# A nanobody against a Lokiarchaeota nucleotidyl transferase domain protein

Target, a polymerase nucleotidyl transferase domain-containing protein from Candidatus Lokiarchaeota: MIKNNKKYLKRINNNIKKILPEAQTFLFGSILENKLVAGSDIDILIIAKVPKSQMERAGIIVKIEKAAKLPYVHPFDFHLLTQEEFEDWNDIYKIKIKKIEEYLNYE

Starting nanobody, numbered sequentially rather than by an antibody scheme: QVQLQESGGGLVQAGGSLRLSCAASGTISNIKAMGWYRQAPGKERELVAGILMPGPTIYADSVKGRFTISRDNAKNTVYLQMNSLKPEDTAVYYCAVHRRDEYDPSILYTYWGQGTQVTVSS

Backbone model:
């Protein structure tokens, strides 16, 4: 697990906004429940105008990882969705989310 | 109407594996998600795993790393591979299909399978 999660999250969030200027960025999952242990993923939700192709989305994720200077092995799991895809996710499953800026500033 | 064909349940020893399948047919336009819920006696039904169409997979914390949901893109079929089964996984497992109305997308329909029993012996 990356020891300075908030340092990396700040860098990740800044670089997401450079690559996808209209993106909305959130955390969800175990990081919000204070249940992170060694080996846990840190789930990052990115809502933006993105291609339908999963290969093209994977390319965007690689750009984000490189711009944020993430180690080759890192715990961040990136989920790129369109607004319409997020609406389905939220309507069906109602997963709790928190804006990355709020998470970083709350502490 | 949506018809759901579930299979794969049964009795298994702790540590064992089962694979559930669920095929949707009938009025299957505009499916947005499929997945699995479970209900143990005396408990409320809970999400186990879901897959958005399109979108990510979602897992309950209690099954992460042990269960894997997957889909057959051509057949409106989802599978739940259940590994490292525990007695706590004993429940009736229900397939669910979530679709939006073609004419009013604000209307969300949920369709349930008949349920299949999974029993994990200690």

All structures and binding outcomes here come from computation, and none has been measured.

## The loops facing target D88 to Y93

The first mutant, G50Y with I51W in CDR2, is predicted to bind worse than the starting design. Both original residues only graze target Y93. Y50 now rests against target I92, while W51 finds no lasting partner, so much of the added bulk seems to go unused.

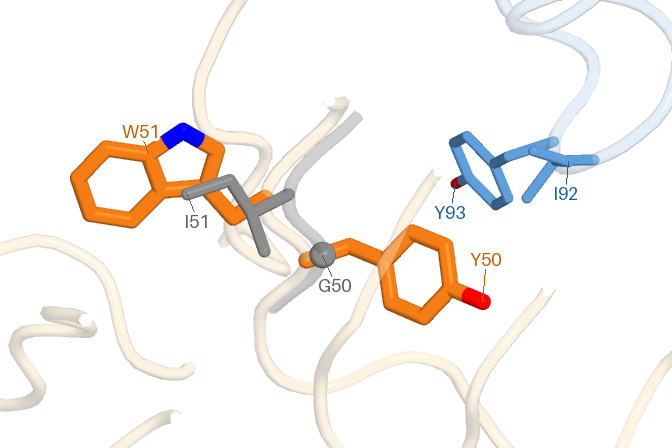
G50Y and I51W near target I92 and Y93, with old side chains in gray, new ones in orange and target residues in blue. Only one of the repeated predictions is pictured each time, with dashes for its possible hydrogen bonds; the text goes by what most predictions agree on, which may be fewer bonds.

K32N in CDR1 with I51F also reduces predicted binding. N32 keeps the contact with target D88 and adds a hydrogen bond, and the F51 backbone bonds to target Y93. These contacts don't explain the loss, though giving up a positive charge beside an aspartate may contribute.

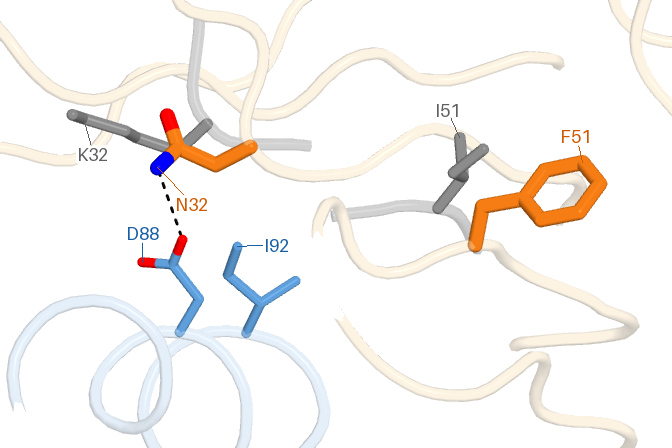
K32N and I51F, shown with target D88 and I92.

Pairing I51T with R100Q in CDR3 gives a far poorer predicted binder, with no reliable placement on the target. Binder R100 forms salt bridges with target D88 and D91, which neutral glutamine cannot replace. That is the likelier cause, since I51 hardly meets the target.

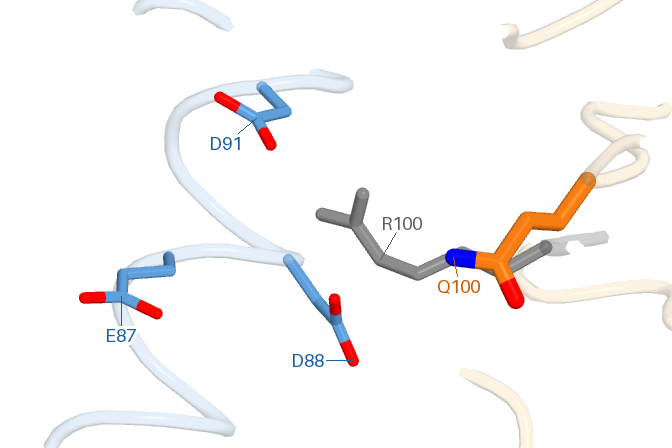
R100Q beside target E87, D88 and D91.

P54K with H98G scores far below the incumbent, still the starting design, and the model cannot settle on a complex. Binder P54 normally lies against target E85, and binder H98 against target I92. Glycine removes the latter side chain altogether, but either mutation could be responsible.

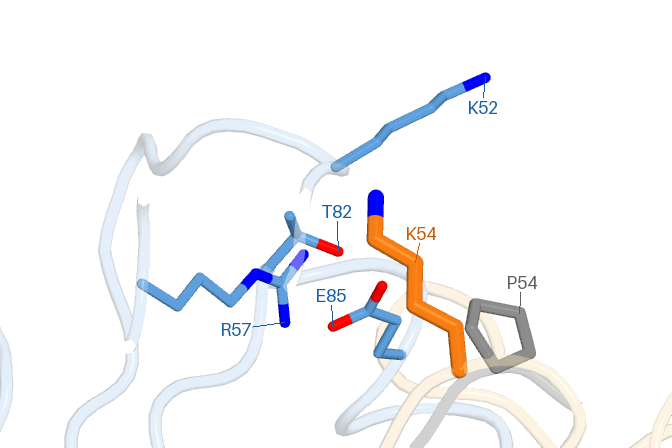
P54K laid onto the earlier pose, with target K52, R57, T82 and E85.

G50S with I51L improves predicted binding. Where glycine only brushed target Y93, serine sits against it and forms a hydrogen bond, while L51 makes no persistent contact. Binder K32 gains a salt bridge to target D88, and binder P56 moves from target L81 to H79 and W89. The first mutant makes those same gains, so the small polar serine may be the difference. Both mutations enter the incumbent.

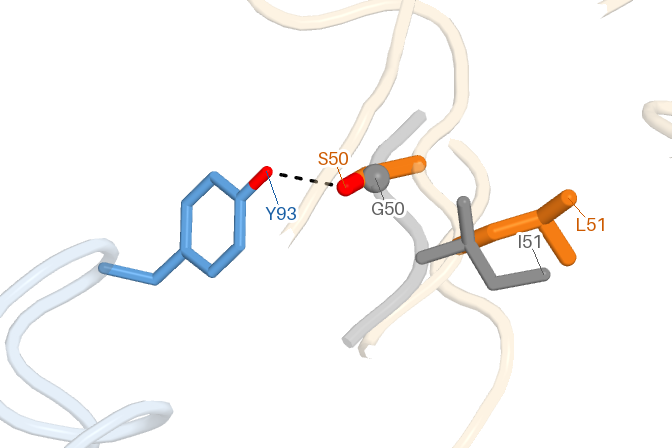
G50S and I51L next to target Y93.

## The CDR2 tip and CDR3

With P56A and P105S, predicted binding is essentially unchanged, so the incumbent stays. Alanine gives up proline's contacts with target H79 and W89 and only skims target Q54 and L81. Position 105 has no stable contact before or after. The binder shifts, and new contacts from its L52 to target L81, E85 and D88 may offset the losses, which include the K32 salt bridge.

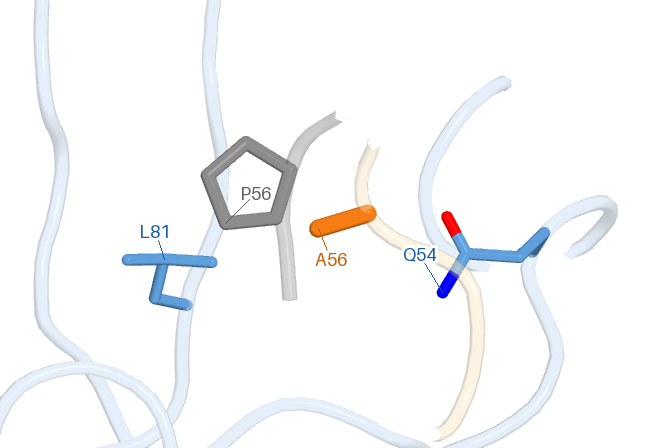
P56A near target Q54 and L81, with the old binder laid onto the new pose.

L52R with L108W is computed to be very unfavorable, leaving no trustworthy pose. In the incumbent, L52 nestles against target W89 and Y93, and L108 against target D91 and I92. A charge on the aromatic patch or a large ring in place of L108 could each disrupt the fit.

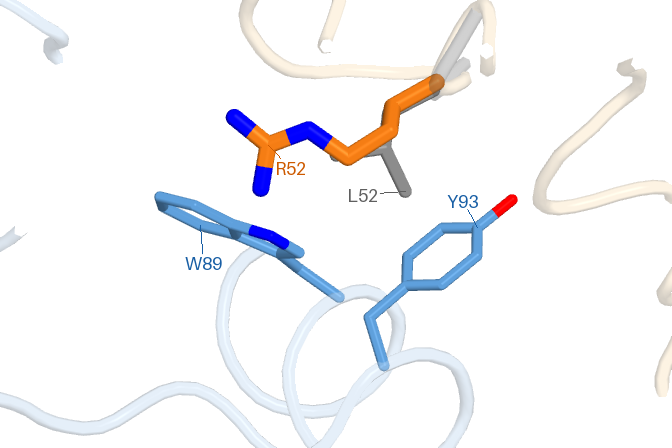
L52R laid onto the earlier pose, with target W89 and Y93.

The mutant carrying P54V and P105R is a better predicted binder. Valine keeps proline's contact with target E85. R105, at a position that had no steady partner, lies along target E84 and forms salt bridges with target E87 and D88. A positive side chain suits this acidic helix, although the pairing leaves the credit unassigned. Both mutations are carried forward.

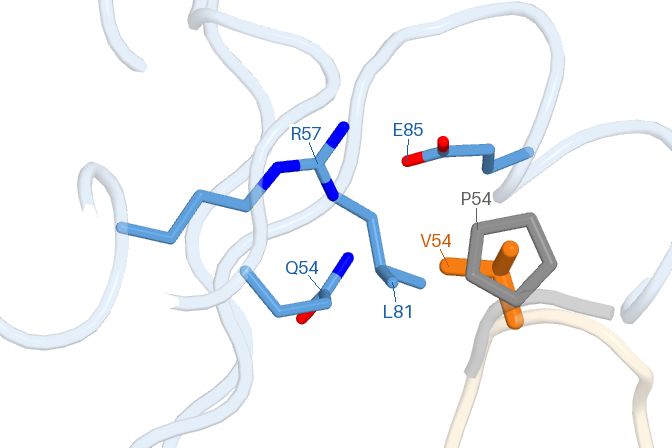
P54V among target Q54, R57, L81 and E85.

## CDR3 along the acidic helix

R105G with L108V sharply reduces predicted binding. Glycine loses all of the arginine's contacts with target E84, E87 and D88. Valine, shorter than leucine, leaves target D91 and only just reaches I92. Both electrostatic and nonpolar contacts are weakened at once.

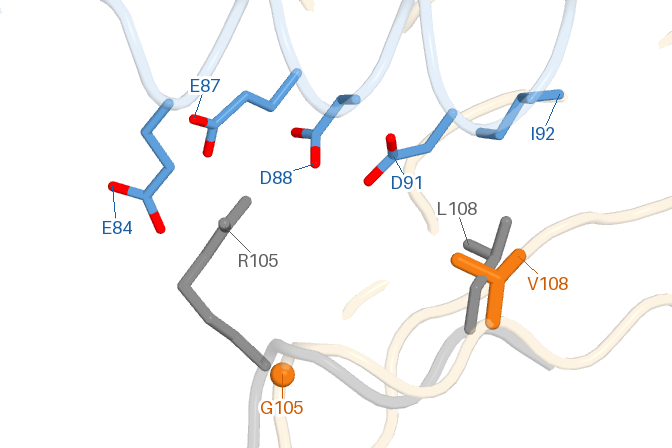
R105G and L108V, with target E84, E87, D88, D91 and I92.

A33V with L108D scores far below the incumbent and yields no dependable complex. Binder A33 sits against target Y93, where a branched side chain may not fit. Aspartate at 108 would replace a nonpolar contact with target I92 and bring a negative charge close to target D91.

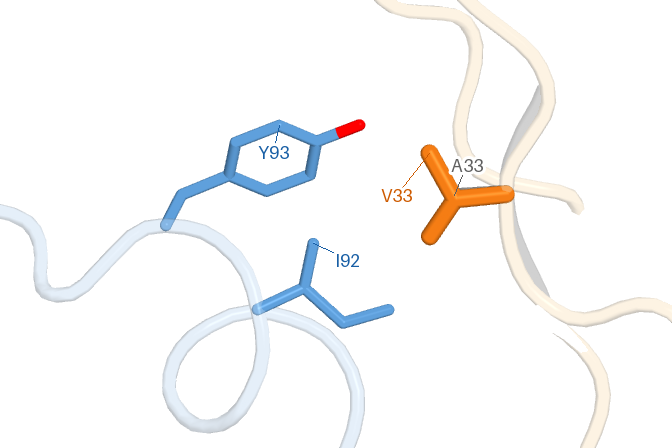
A33V beside target I92 and Y93.

H98K with L108Y is predicted to bind much worse. Lysine still meets target I92 as histidine did, and tyrosine keeps leucine's contacts with target D91 and I92 while adding a hydrogen bond to target D88. The contacts offer no explanation for so large a drop.

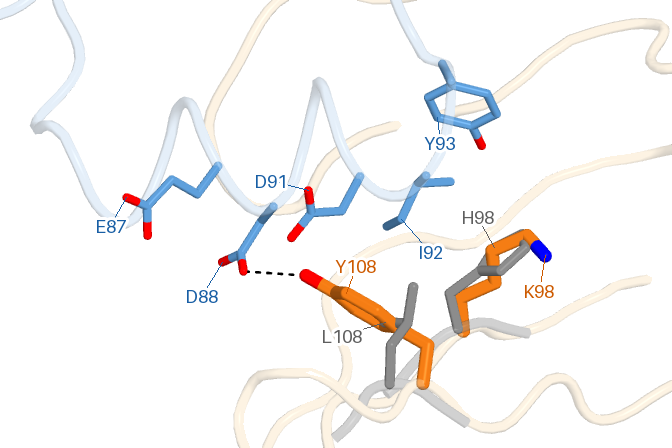
L108Y and H98K, with target E87, D88, D91, I92 and Y93.

For R100G with L108F, predicted binding falls steeply and the pose becomes uncertain. Glycine removes the salt bridges to target D88 and D91, while phenylalanine puts a rigid ring where leucine met target D91 and I92. Either could be costly.

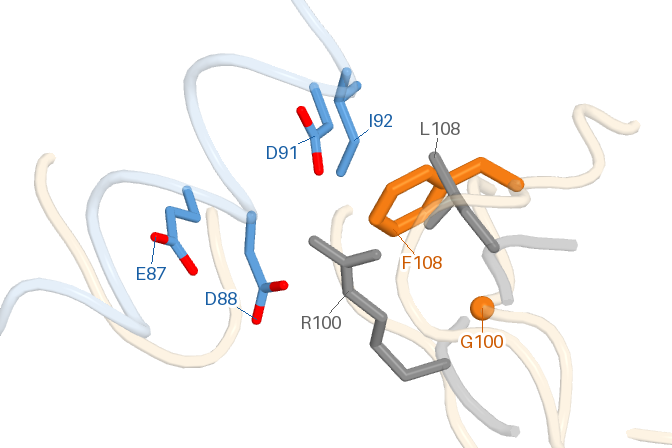
L108F and R100G near target E87, D88, D91 and I92.

## Around target W89 and the neighboring helix surface

S50G with L52F makes a much poorer predicted binder. Glycine retains only a faint contact with target Y93, which serine lay against. F52 keeps leucine's partners, target W89 and Y93, and adds target I92. A wider footprint doesn't help here, and the contacts alone don't show why.

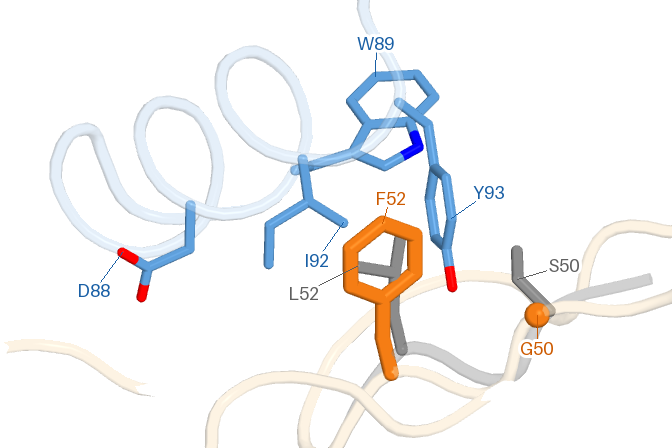
L52F and S50G, with target D88, W89, I92 and Y93.

I58M with R105G scores about level with the incumbent and is not kept. Methionine only grazes target W89, whereas isoleucine lay against both W89 and Y93, and G105 again loses the salt bridges. Unless methionine compensates in some unseen way, R105 is dispensable here, which points to L108V as the main problem in the earlier R105G mutant.

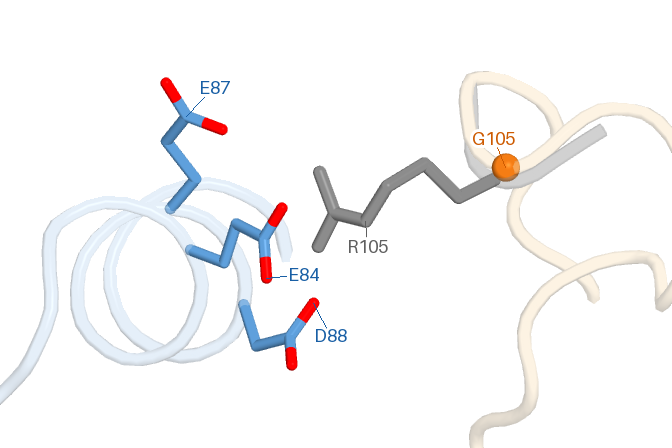
R105G opposite target E84, E87 and D88.

L52F with P56I is computed to be strongly unfavorable. This time F52 leaves target Y93 and touches E85, D88 and W89. I56 keeps target W89 but trades proline's contact with target F28 for H79 and L81. The binder's framework D61 also loses its salt bridge to target K35. L52F now appears in two large losses, suggesting that leucine's shape fits better.

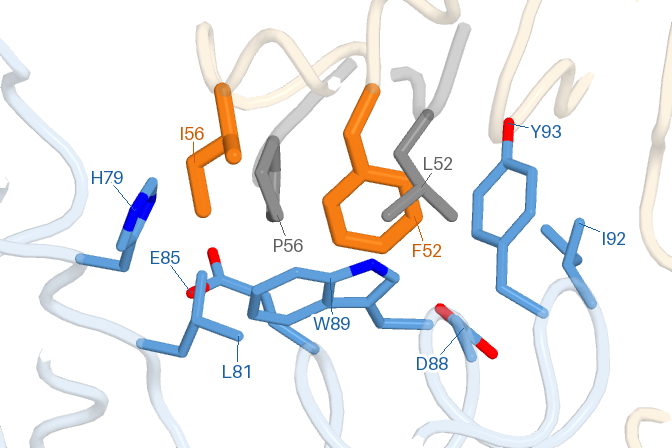
P56I and L52F, with target H79, L81, W89 and Y93 among the surrounding residues.

Combining G55V with L108Y greatly reduces predicted binding. Valine turns glycine's slight contact with target L81 into a fuller one, though it may strain the loop. Y108 hydrogen-bonds to the backbone of target D91 but loses leucine's contact with I92. With either partner mutation, tyrosine's new hydrogen bond accompanies a large drop.

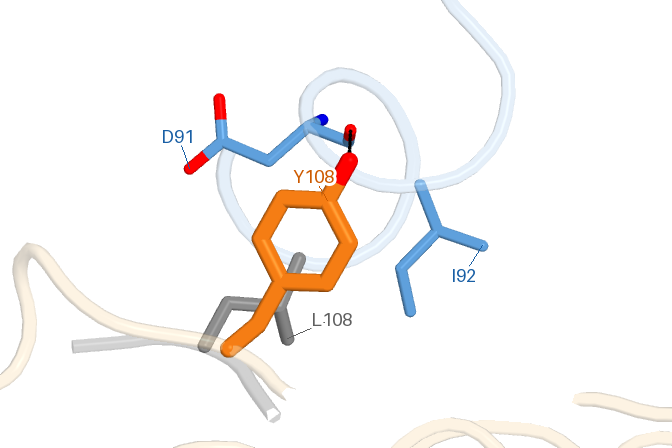
L108Y beside target D91 and I92.

S50G with I58R is predicted to bind better. G50 again loosens the contact with target Y93, while binder A33 gains one with target I92. R58 exchanges isoleucine's contacts with target W89 and Y93 for hydrogen bonds to the backbone of target Y93 and K94. Arginine plausibly suits this helix end, where backbone carbonyls tend to be free. Both mutations join the incumbent, so serine at 50 is not essential, and L52F looks more suspect in the earlier S50G mutant.

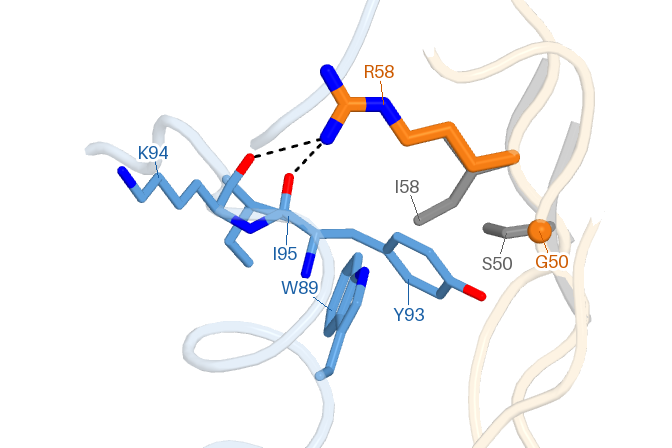
I58R and S50G, with target W89, Y93, K94 and I95.

P56I with R100S scores far below this incumbent, and no convincing bound arrangement emerges. Isoleucine replaces a proline that touches target F28, H79 and W89, and serine cannot form arginine's salt bridges with target D88 and D91. Each mutant lacking R100 has lost its pose, though each carries a second mutation.

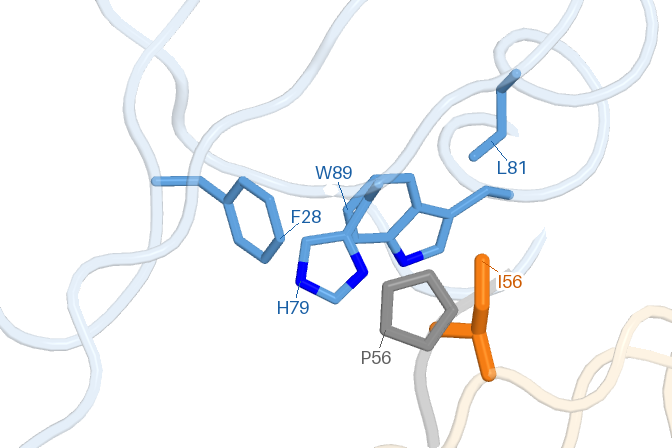
P56I laid onto the earlier pose, with target F28, H79, L81 and W89.

P56M with R105S lowers predicted binding. Methionine keeps target H79 and W89 but swaps F28 for L81, and serine drops arginine's contacts with target E84, E87 and D88. Binder L108 also loses target D91, and binder D61 comes close to the like-charged target E33. Since removing R105 was tolerated once, M56 may bear part of the cost.

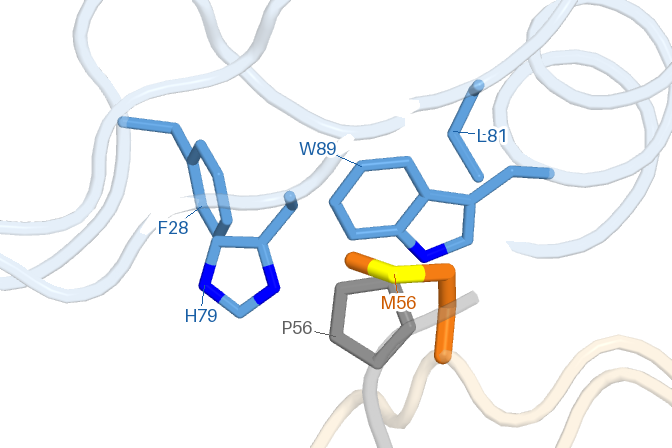
P56M among target F28, H79, L81 and W89.

## What this target wants from a binder

The best design carries I51L, P54V, I58R and P105R, with position 50 back to glycine. It is predicted to bind far better than the starting nanobody, with a confidently modelled interface.

Its sequence: QVQLQESGGGLVQAGGSLRLSCAASGTISNIKAMGWYRQAPGKERELVAGLLMVGPTRYADSVKGRFTISRDNAKNTVYLQMNSLKPEDTAVYYCAVHRRDEYDRSILYTYWGQGTQVTVSS

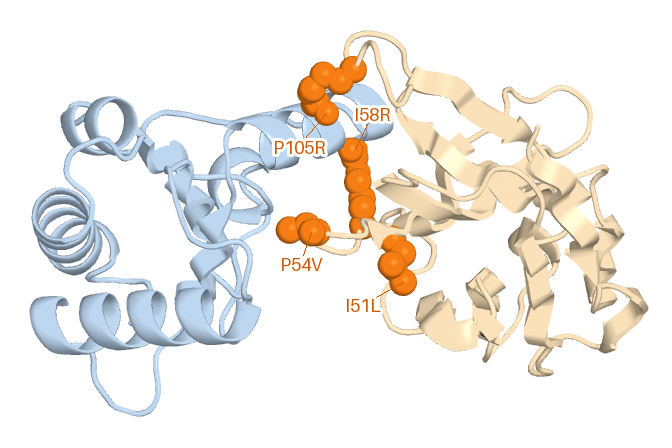
The final complex, with the target in pale blue, the binder in pale orange and side chains that differ from the start as orange spheres.

The predictions favor positive side chains facing the target's acidic helix. Binder R100, paired with target D88 and D91, looks the most important. Binder K32 also pairs with target D88, and binder R105 reaches target E84, E87 and D88, though it appears more replaceable. Elsewhere, binder R58 bonds to the backbone of target Y93 and K94, and binder D61 pairs with target K35.

Around target W89, I92 and Y93, the predictions favor modest side chains that fit closely. Binder L52 covers W89 and Y93, with binder A33 and L47 also against Y93, while binder H98 and L108 meet I92. Glycine or serine suits binder position 50, V54 rests on target E85, and P56 fits against target F28, H79 and W89.

The changes to avoid are removing R100, replacing L52 or L108, enlarging position 56 and putting aromatics at 50 or 51. Every mutant with one of these is a poorer predicted binder, even when it gains hydrogen bonds or contacts. Because all mutations come in pairs, these preferences are inferences, firmest where they recur with different partners.